# A nanobody against the strands and loops of a DUF4178 protein

How do you grip a surface that is both charged and greasy? Burying a charge costs it its water, while a nonpolar patch rewards only a partner of matching shape. Our site mixes the two across a set of strands and their neighboring loops. It belongs to a DUF4178 domain-containing protein from Synechococcales.

The target sequence, possibly one domain of that protein: MPQQRTLFNLQVGDVVQHLSRDWIVENTLVFDQEGFQWQEYYLRDGAEGVWLVVVDDDRIELSWMHQVPPEEVSVLFPLRDELVYQGIRYRLAEKGIANYRKTSRGSQQGGPCRFYDYAAPFDRVLSVEIYSASELLADSGEIEMCVGVRITPEALTLLPGDGRSVYS

Our starting binder, a nanobody of 120 residues: QVQLVESGGGLVQAGGSLRLSCAASGFNFRSFEMNWFRRAPGKEREFVAAIGPSASNTFYTDSVQGRFTISRDHAKNTVSLQMNSLRPEDTAVYYCAADDLQKASPDDYWGQGTRVTVSA

The predicted pose of the binder on its target:
Amino acid sequence: MPQQRTLFNLQVGDVVQHLSRDWIVENTLVFDQEGFQWQEYYLRDGAEGVWLVVVDDDRIELSWMHQVPPEEVSVLFPLRDELVYQGIRYRLAEKGIANYRKTSRGSQQGGPCRFYDYAAPFDRVLSVEIYSASELLADSGEIEMCVGVRITPEALTLLPGDGRSVYS
Amino acid sequence: QVQLVESGGGLVQAGGSLRLSCAASGFNFRSFEMNWFRRAPGKEREFVAAIGPSASNTFYTDSVQGRFTISRDHAKNTVSLQMNSLRPEDTAVYYCAADDLQKASPDDYWGQGTRVTVSA
Repeated sequence: MPQQRTLFNLQVGDVVQHLSRDWIVENTLVFDQEGFQWQEYYLRDGAEGVWLVVVDDDRIELSWMHQVPPEEVSVLFPLRDELVYQGIRYRLAEKGIANYRKTSRGSQQGGPCRFYDYAAPFDRVLSVEIYSASELLADSGEIEMCVGVRITPEALTLLPGDGRSVYS
Repeated sequence: QVQLVESGGGLVQAGGSLRLSCAASGFNFRSFEMNWFRRAPGKEREFVAAIGPSASNTFYTDSVQGRFTISRDHAKNTVSLQMNSLRPEDTAVYYCAADDLQKASPDDYWGQGTRVTVSA
């Protein structure tokens, strides 16, 4: 019997339906901070990519995010408890270090990540993630900045893929 | 009440080694993330390394990866930074910092710093 997909067991090639579009899971990441785990999925629809962040902390919290060029490319000092981006004031909600394991088609990688998660009114979220010499940073350097919104699980439909449909 | 006291800095030639130590008191050391930062002359303070409460998670800035090792000792309430293969660009004042993972707080605790000079 085919395994039912959940927000916690998506695999490369699976489909996430959101915003009347089909998004193909290209990468899965599992993060571990002191035994607390969460998932991030890199999703593609043609040339467009987004991140789906899945955290189970007393309740499922989802964020739908896109990568933006960092305005500040160095973390020489701990980021402040407030960050202004494009006129919006974000407040620091969580920070720390975690280890991740990334699964792509045909490969697995892992390493440490230093992260800062910010929130603003109207379900706005902003993340700064700093990676040490990882494939995730190949195009953007070692700092990855994302912005997005919190969404509900009811906004998504999850479908298993055949592993062949989009990447070949 | 909270104290972070760094030690172990000094003058060393390129290629040499130093071990920095930070003694912590006045807080629940076991529950904090411990960090090392550094400030080179004329530059902003920059992140060097971090270690989680259980020591299972560590992070290093790219320029020190493979050369520096952060560690902690819960019995002694200390965090250490073993610095190998030192380069002149590692010259800086090194600061110990403590961050309470139970709070998203700007109130990190900082030490006074220890100076490291790496001669060519």

Every structure and change in binding here is a computational prediction rather than an observation. Numbering runs sequentially along each chain and follows no antibody scheme.

Let us begin with the binder's three variable loops. In CDR1, E33 and N35 reach target R114. In CDR2, P53 and S54 meet target E34, N57 meets target I97 and N99, and F59 lies among target I97, P112, C113, R114, I130 and Y131. In CDR3, D99 and D108 form salt bridges with target K95.

A script chooses the mutations. Each variant is built from, and compared with, the best design so far, which I call the reference.

## The edges of CDR2 and CDR3

We start with P53T+P106H+D108Y, which is predicted to be strongly deleterious. In the reference, binder P53 rests against target E34, binder P106 grazes target D81, and binder D108 pairs with target K95. The variant has no reliable docked position, so we cannot read its new contacts or divide the blame. The starting design remains the reference.

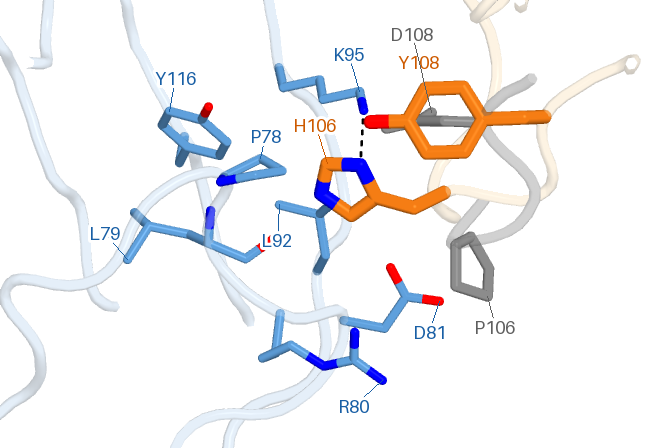
P106H+D108Y near target D81, L92 and K95, with old side chains in gray, new ones in orange and target residues in blue. Here and below, any dashes link polar atoms that lie close in one sampled model; only those that persist from model to model count as bonds in the text.

Next, S56G in CDR2 is computed to be highly unfavorable. S56 has no steady contact with the target, yet the glycine variant cannot be placed with confidence. Glycine may loosen the loop, but the contacts offer no explanation.

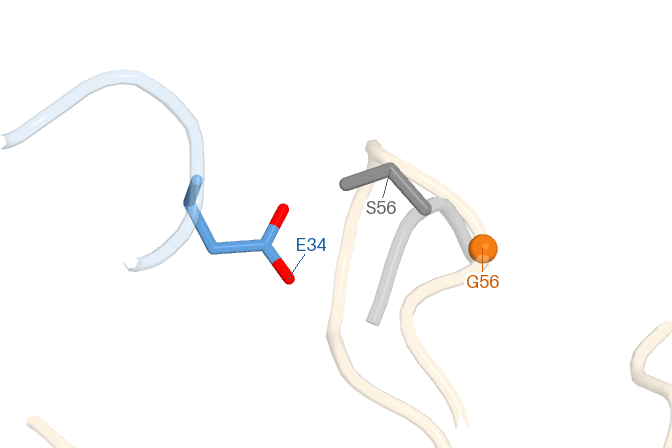
S56G near target E34, laid onto the reference pose.

In CDR3, D100L is predicted to be severely deleterious. The aspartate has no lasting partner on the target, and with leucine the docking becomes uncertain. Again the contacts are silent, although an effect on the loop's own shape is possible.

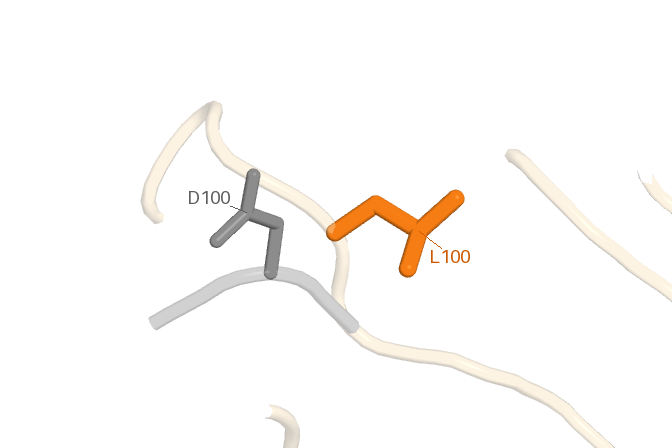
D100L laid onto the reference pose, with no target residue near enough to draw.

Now take P106H alone, which is predicted to be neutral. Where proline only brushes target D81, histidine leans against it and forms a hydrogen bond. Elsewhere, binder D62 settles against target A133, while binder N57 loses its hydrogen bond to target N99. These changes may roughly cancel, and we keep the reference. The result suggests that the earlier triple suffers from P53T, D108Y or the combination.

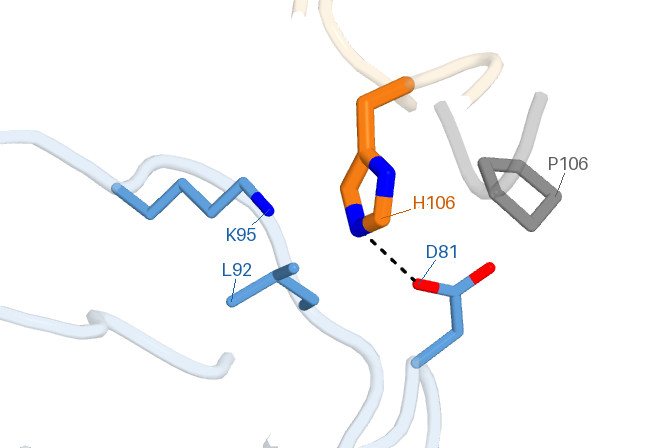
P106H beside target D81, L92 and K95, with the old binder laid onto the new pose.

The variant P53R+L101P+P106L is computed to be favorable, and it becomes the reference. In CDR2, R53 replaces proline's simple contact with target E34 by a salt bridge and a backbone hydrogen bond. In CDR3, L101 skims target Q33, K95 and G96, whereas P101 skims only K95. Binder L106 reaches much farther than proline, nestling among target L79, R80, L92 and Y116 while making a backbone hydrogen bond to target D81.

The whole binder shifts as well. Its S54 gains contact with target E34, its F59 reaches target S132, and its D100 gains a backbone hydrogen bond to target K95. In exchange, binder E33 and N35 lose their links to target R114, and binder D108 loses its salt bridge. A cation beside a glutamate and a leucine in a largely nonpolar patch both make chemical sense, but this variant cannot credit any one mutation.

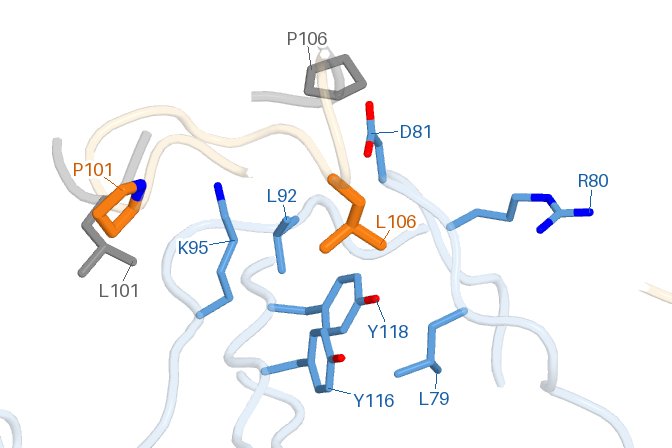
P106L+L101P with target L79, R80, D81, L92, K95 and Y116.

From this reference, L106N is predicted to be deleterious. Asparagine keeps the backbone bond to target D81, hydrogen bonds to target K95 and the backbone of target L79, and rests against K95. However, leucine's nonpolar contacts disappear, as do the backbone bonds from binder D100 and K103 to target K95. I infer that the new polar bonds do not repay those losses. We keep L106.

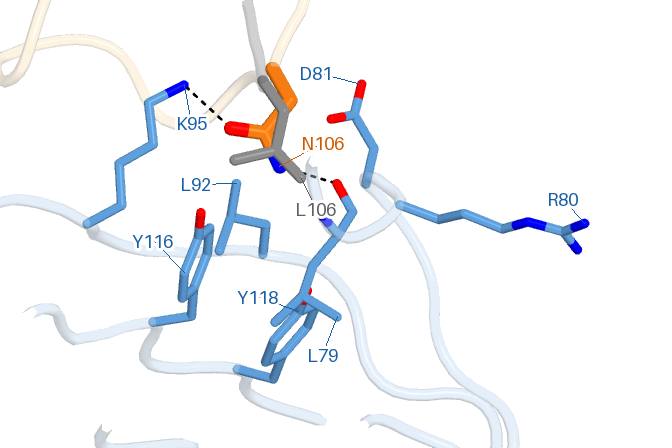
L106N among target L79, D81, L92, K95 and Y116.

## Around target E34, K95 and I97

Back in CDR2, S54H is computed to be strongly unfavorable. Serine sits against target E34 and makes a backbone hydrogen bond to it, while the histidine variant finds no dependable binding arrangement. A ring may simply be too large for this close approach.

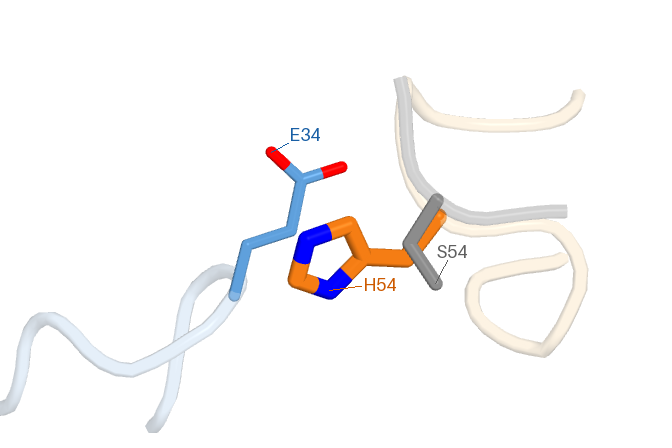
S54H beside target E34.

For S105Y in CDR3, the change is predicted to be highly deleterious. S105 holds target K95 through a backbone hydrogen bond. Tyrosine could make the same bond in principle, but no trustworthy complex emerges. Its bulk may keep the backbone from lying where it needs to.

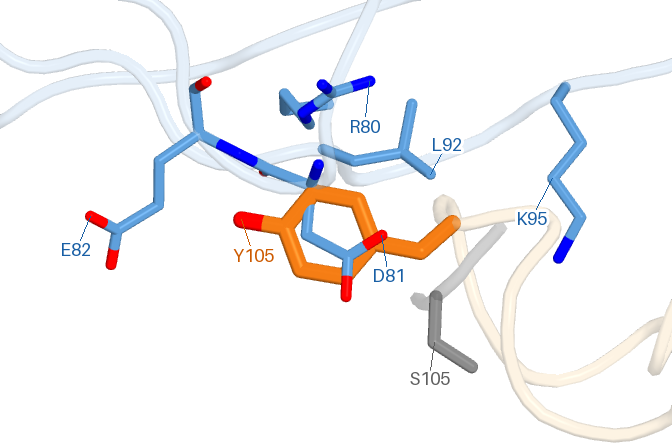
S105Y laid onto the reference pose near target D81, L92 and K95.

Moving to CDR1, E33Q is computed to be very unfavorable. Binder E33 has only glancing contact with target Q33, G96 and I97, and glutamine is nearly the same size. Even so, the binder's placement becomes uncertain. The carboxylate seems to matter, for a reason these contacts do not reveal.

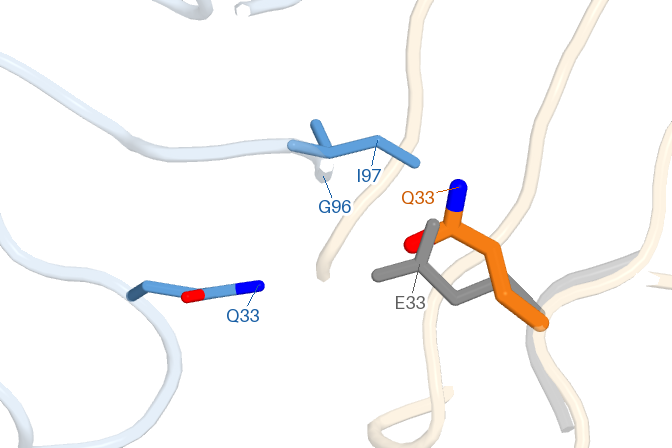
Binder mutation E33Q laid onto the reference pose beside target Q33, G96 and I97.

The CDR2 combination I51L+R53K+F59V is predicted to be strongly deleterious. In the reference, I51 just reaches target I97, R53 pairs with target E34, and F59 spreads across target P112, C113, R114, I130, Y131 and S132. The variant gives no reliable contacts to compare. Lysine keeps the charge and leucine stays nonpolar, so shrinking the phenylalanine is my main suspect, although it is not isolated here.

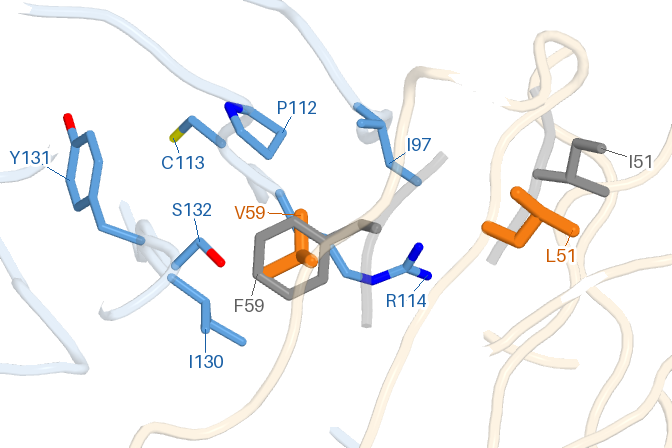
F59V+I51L with target I97, P112, R114, I130 and Y131.

## The patches around target L92 and I130

At the CDR3 end of the interface, L106D is computed to be severely unfavorable. Leucine's fit among target L79, R80, L92 and Y116 gives way to an unresolved docking. Aspartate would bring a charge into nonpolar surroundings, next to the like charge of target D81. That could explain why it fares worse than the uncharged asparagine.

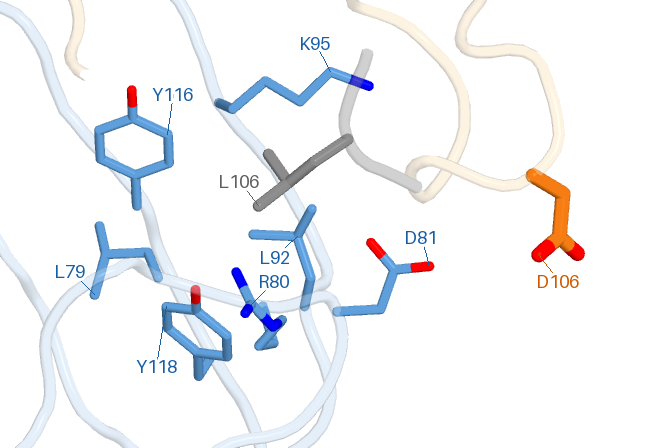
L106D laid onto the reference pose among target L79, D81, L92 and Y116.

Consider G52N+F59D+P101A, predicted to be highly deleterious. Binder G52 lies lightly against target E34 and I97, and binder P101 against target K95, while binder F59 covers its broad patch. This variant adds a side chain at a glycine, swaps a ring for a charge and releases a proline's constraint. Any of these could account for its lack of a settled position.

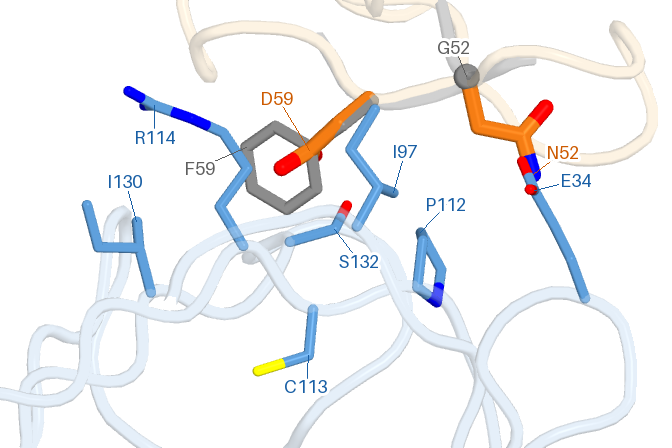
F59D+G52N laid onto the reference pose near target E34, I97, R114 and I130.

With T58N+F59R+K103Y, the result is computed to be strongly unfavorable. Beforehand, binder T58 brushes target I97 and P112, and binder K103 makes a backbone hydrogen bond to target K95. Afterward, the complex is too uncertain to read. Arginine in place of F59 would lose the ring and might repel target R114. Every variant lacking F59 fares badly, but each carries other mutations too.

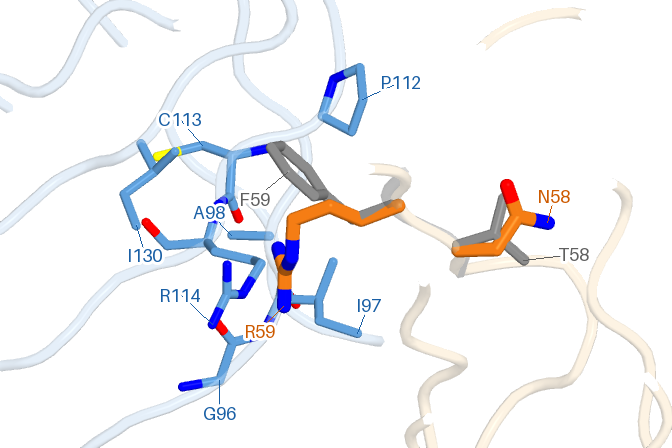
F59R+T58N laid onto the reference pose near target I97, P112, R114 and I130.

## CDR3 along target K95

Our reference is still P53R+L101P+P106L, and adding S105I is predicted to be severely deleterious. We can no longer place the binder or confirm its backbone bond to target K95. Isoleucine and tyrosine are both larger and greasier than serine, which suggests that this position needs something small and polar.

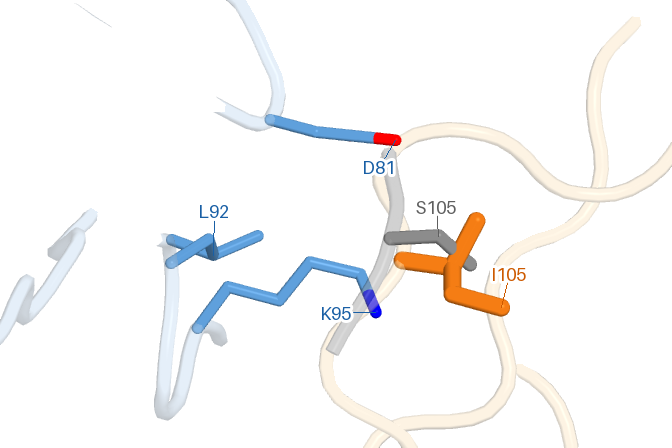
S105I near target D81, L92 and K95.

A few residues back, D100S is computed to be highly unfavorable. In this reference D100 has a backbone hydrogen bond to target K95, and with serine no clear binding mode appears. Leucine also does badly here, in a design without that bond. Perhaps the aspartate supports CDR3 from within.

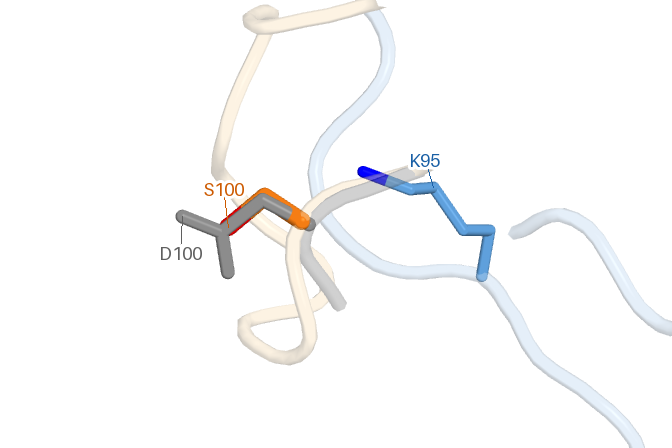
D100S laid onto the reference pose beside target K95.

Next door, P101D is predicted to be strongly deleterious. Proline only grazes target K95, and you might expect an aspartate to pair with that lysine, yet the docking becomes unreliable. Both leucine and proline allow a defined complex, so another negative charge beside binder D99 and D100 may disturb the loop.

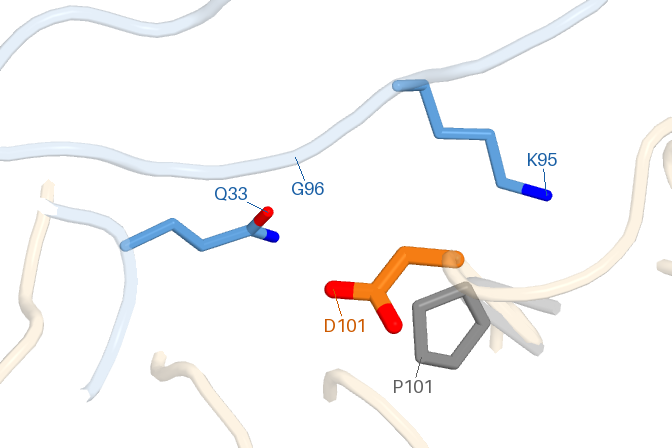
P101D laid onto the reference pose near target Q33, K95 and G96.

## The strands at target I97 and Y116

In CDR2, N57I is predicted to be beneficial. Asparagine touches target I97 and hydrogen bonds to its backbone, as well as to target E34 and N99. Isoleucine gives up those bonds and lies against target E34, I97, A98 and N99. Nearby, binder S54 trades its close packing with target E34 for a hydrogen bond. Farther off, binder A104 meets target A93, and binder S105 hydrogen bonds to target D81.

Asparagine's bonds probably gain little over those it could make with water, whereas isoleucine covers nonpolar surface on the strand. N57I joins the reference.

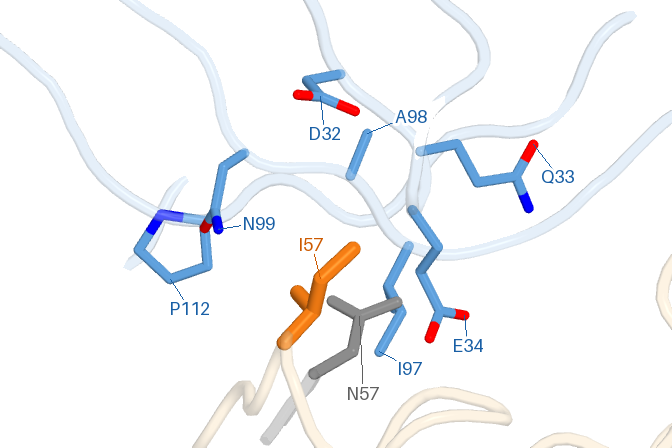
N57I with target E34, I97, A98 and N99.

In CDR3, D107Y is computed to be favorable. Aspartate sits close to the like charge of target D81. Tyrosine removes that charge and hydrogen bonds to target Y116, although binder S105 loses its bond to target D81. Relief of repulsion and the new bond may both contribute, and we carry D107Y forward.

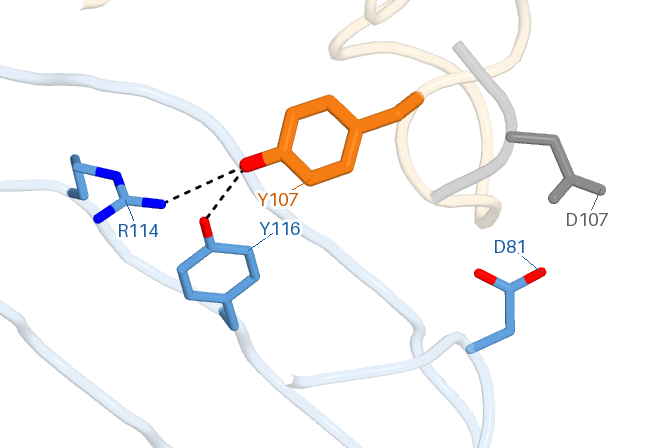
D107Y near target D81, R114 and Y116.

## The interface as a whole

The best design overall is P53R+N57I+L101P+P106L+D107Y. It is computed to be far more favorable than the start, and its interface is predicted with confidence.

Its sequence: QVQLVESGGGLVQAGGSLRLSCAASGFNFRSFEMNWFRRAPGKEREFVAAIGRSASITFYTDSVQGRFTISRDHAKNTVSLQMNSLRPEDTAVYYCAADDPQKASLYDYWGQGTRVTVSA

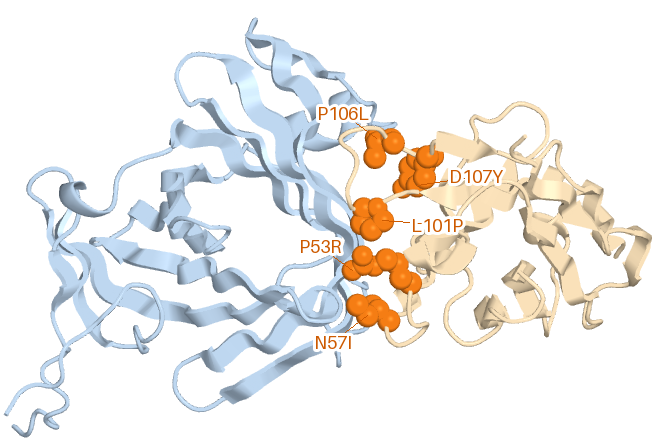
The whole final complex, with the target in pale blue, the binder in pale orange and side chains that differ from the start as orange spheres.

So what does this target want? The predictions favor nonpolar side chains on its nonpolar patches: leucine at binder position 106 against target L79, L92 and Y116, and isoleucine at 57 along target I97 and A98. They also appear to favor an aromatic ring at 59, over target P112, R114 and I130, though that evidence comes from combined mutations.

Around these, the favored design matches the target's polar groups. Binder R53 pairs with target E34, binder D99 pairs with target K95, and the uncharged binder Y107 bonds to target Y116. Binder D100, K103 and S105 also hold target K95 through backbone hydrogen bonds.

The predictions argue against acids at binder positions 101, 106 and 107, bulk at 54 and 105, and trading the leucine at 106 for a polar residue. They also favor leaving binder E33, S56 and D100 alone: a side chain can have little visible contact with the target and still be costly to replace.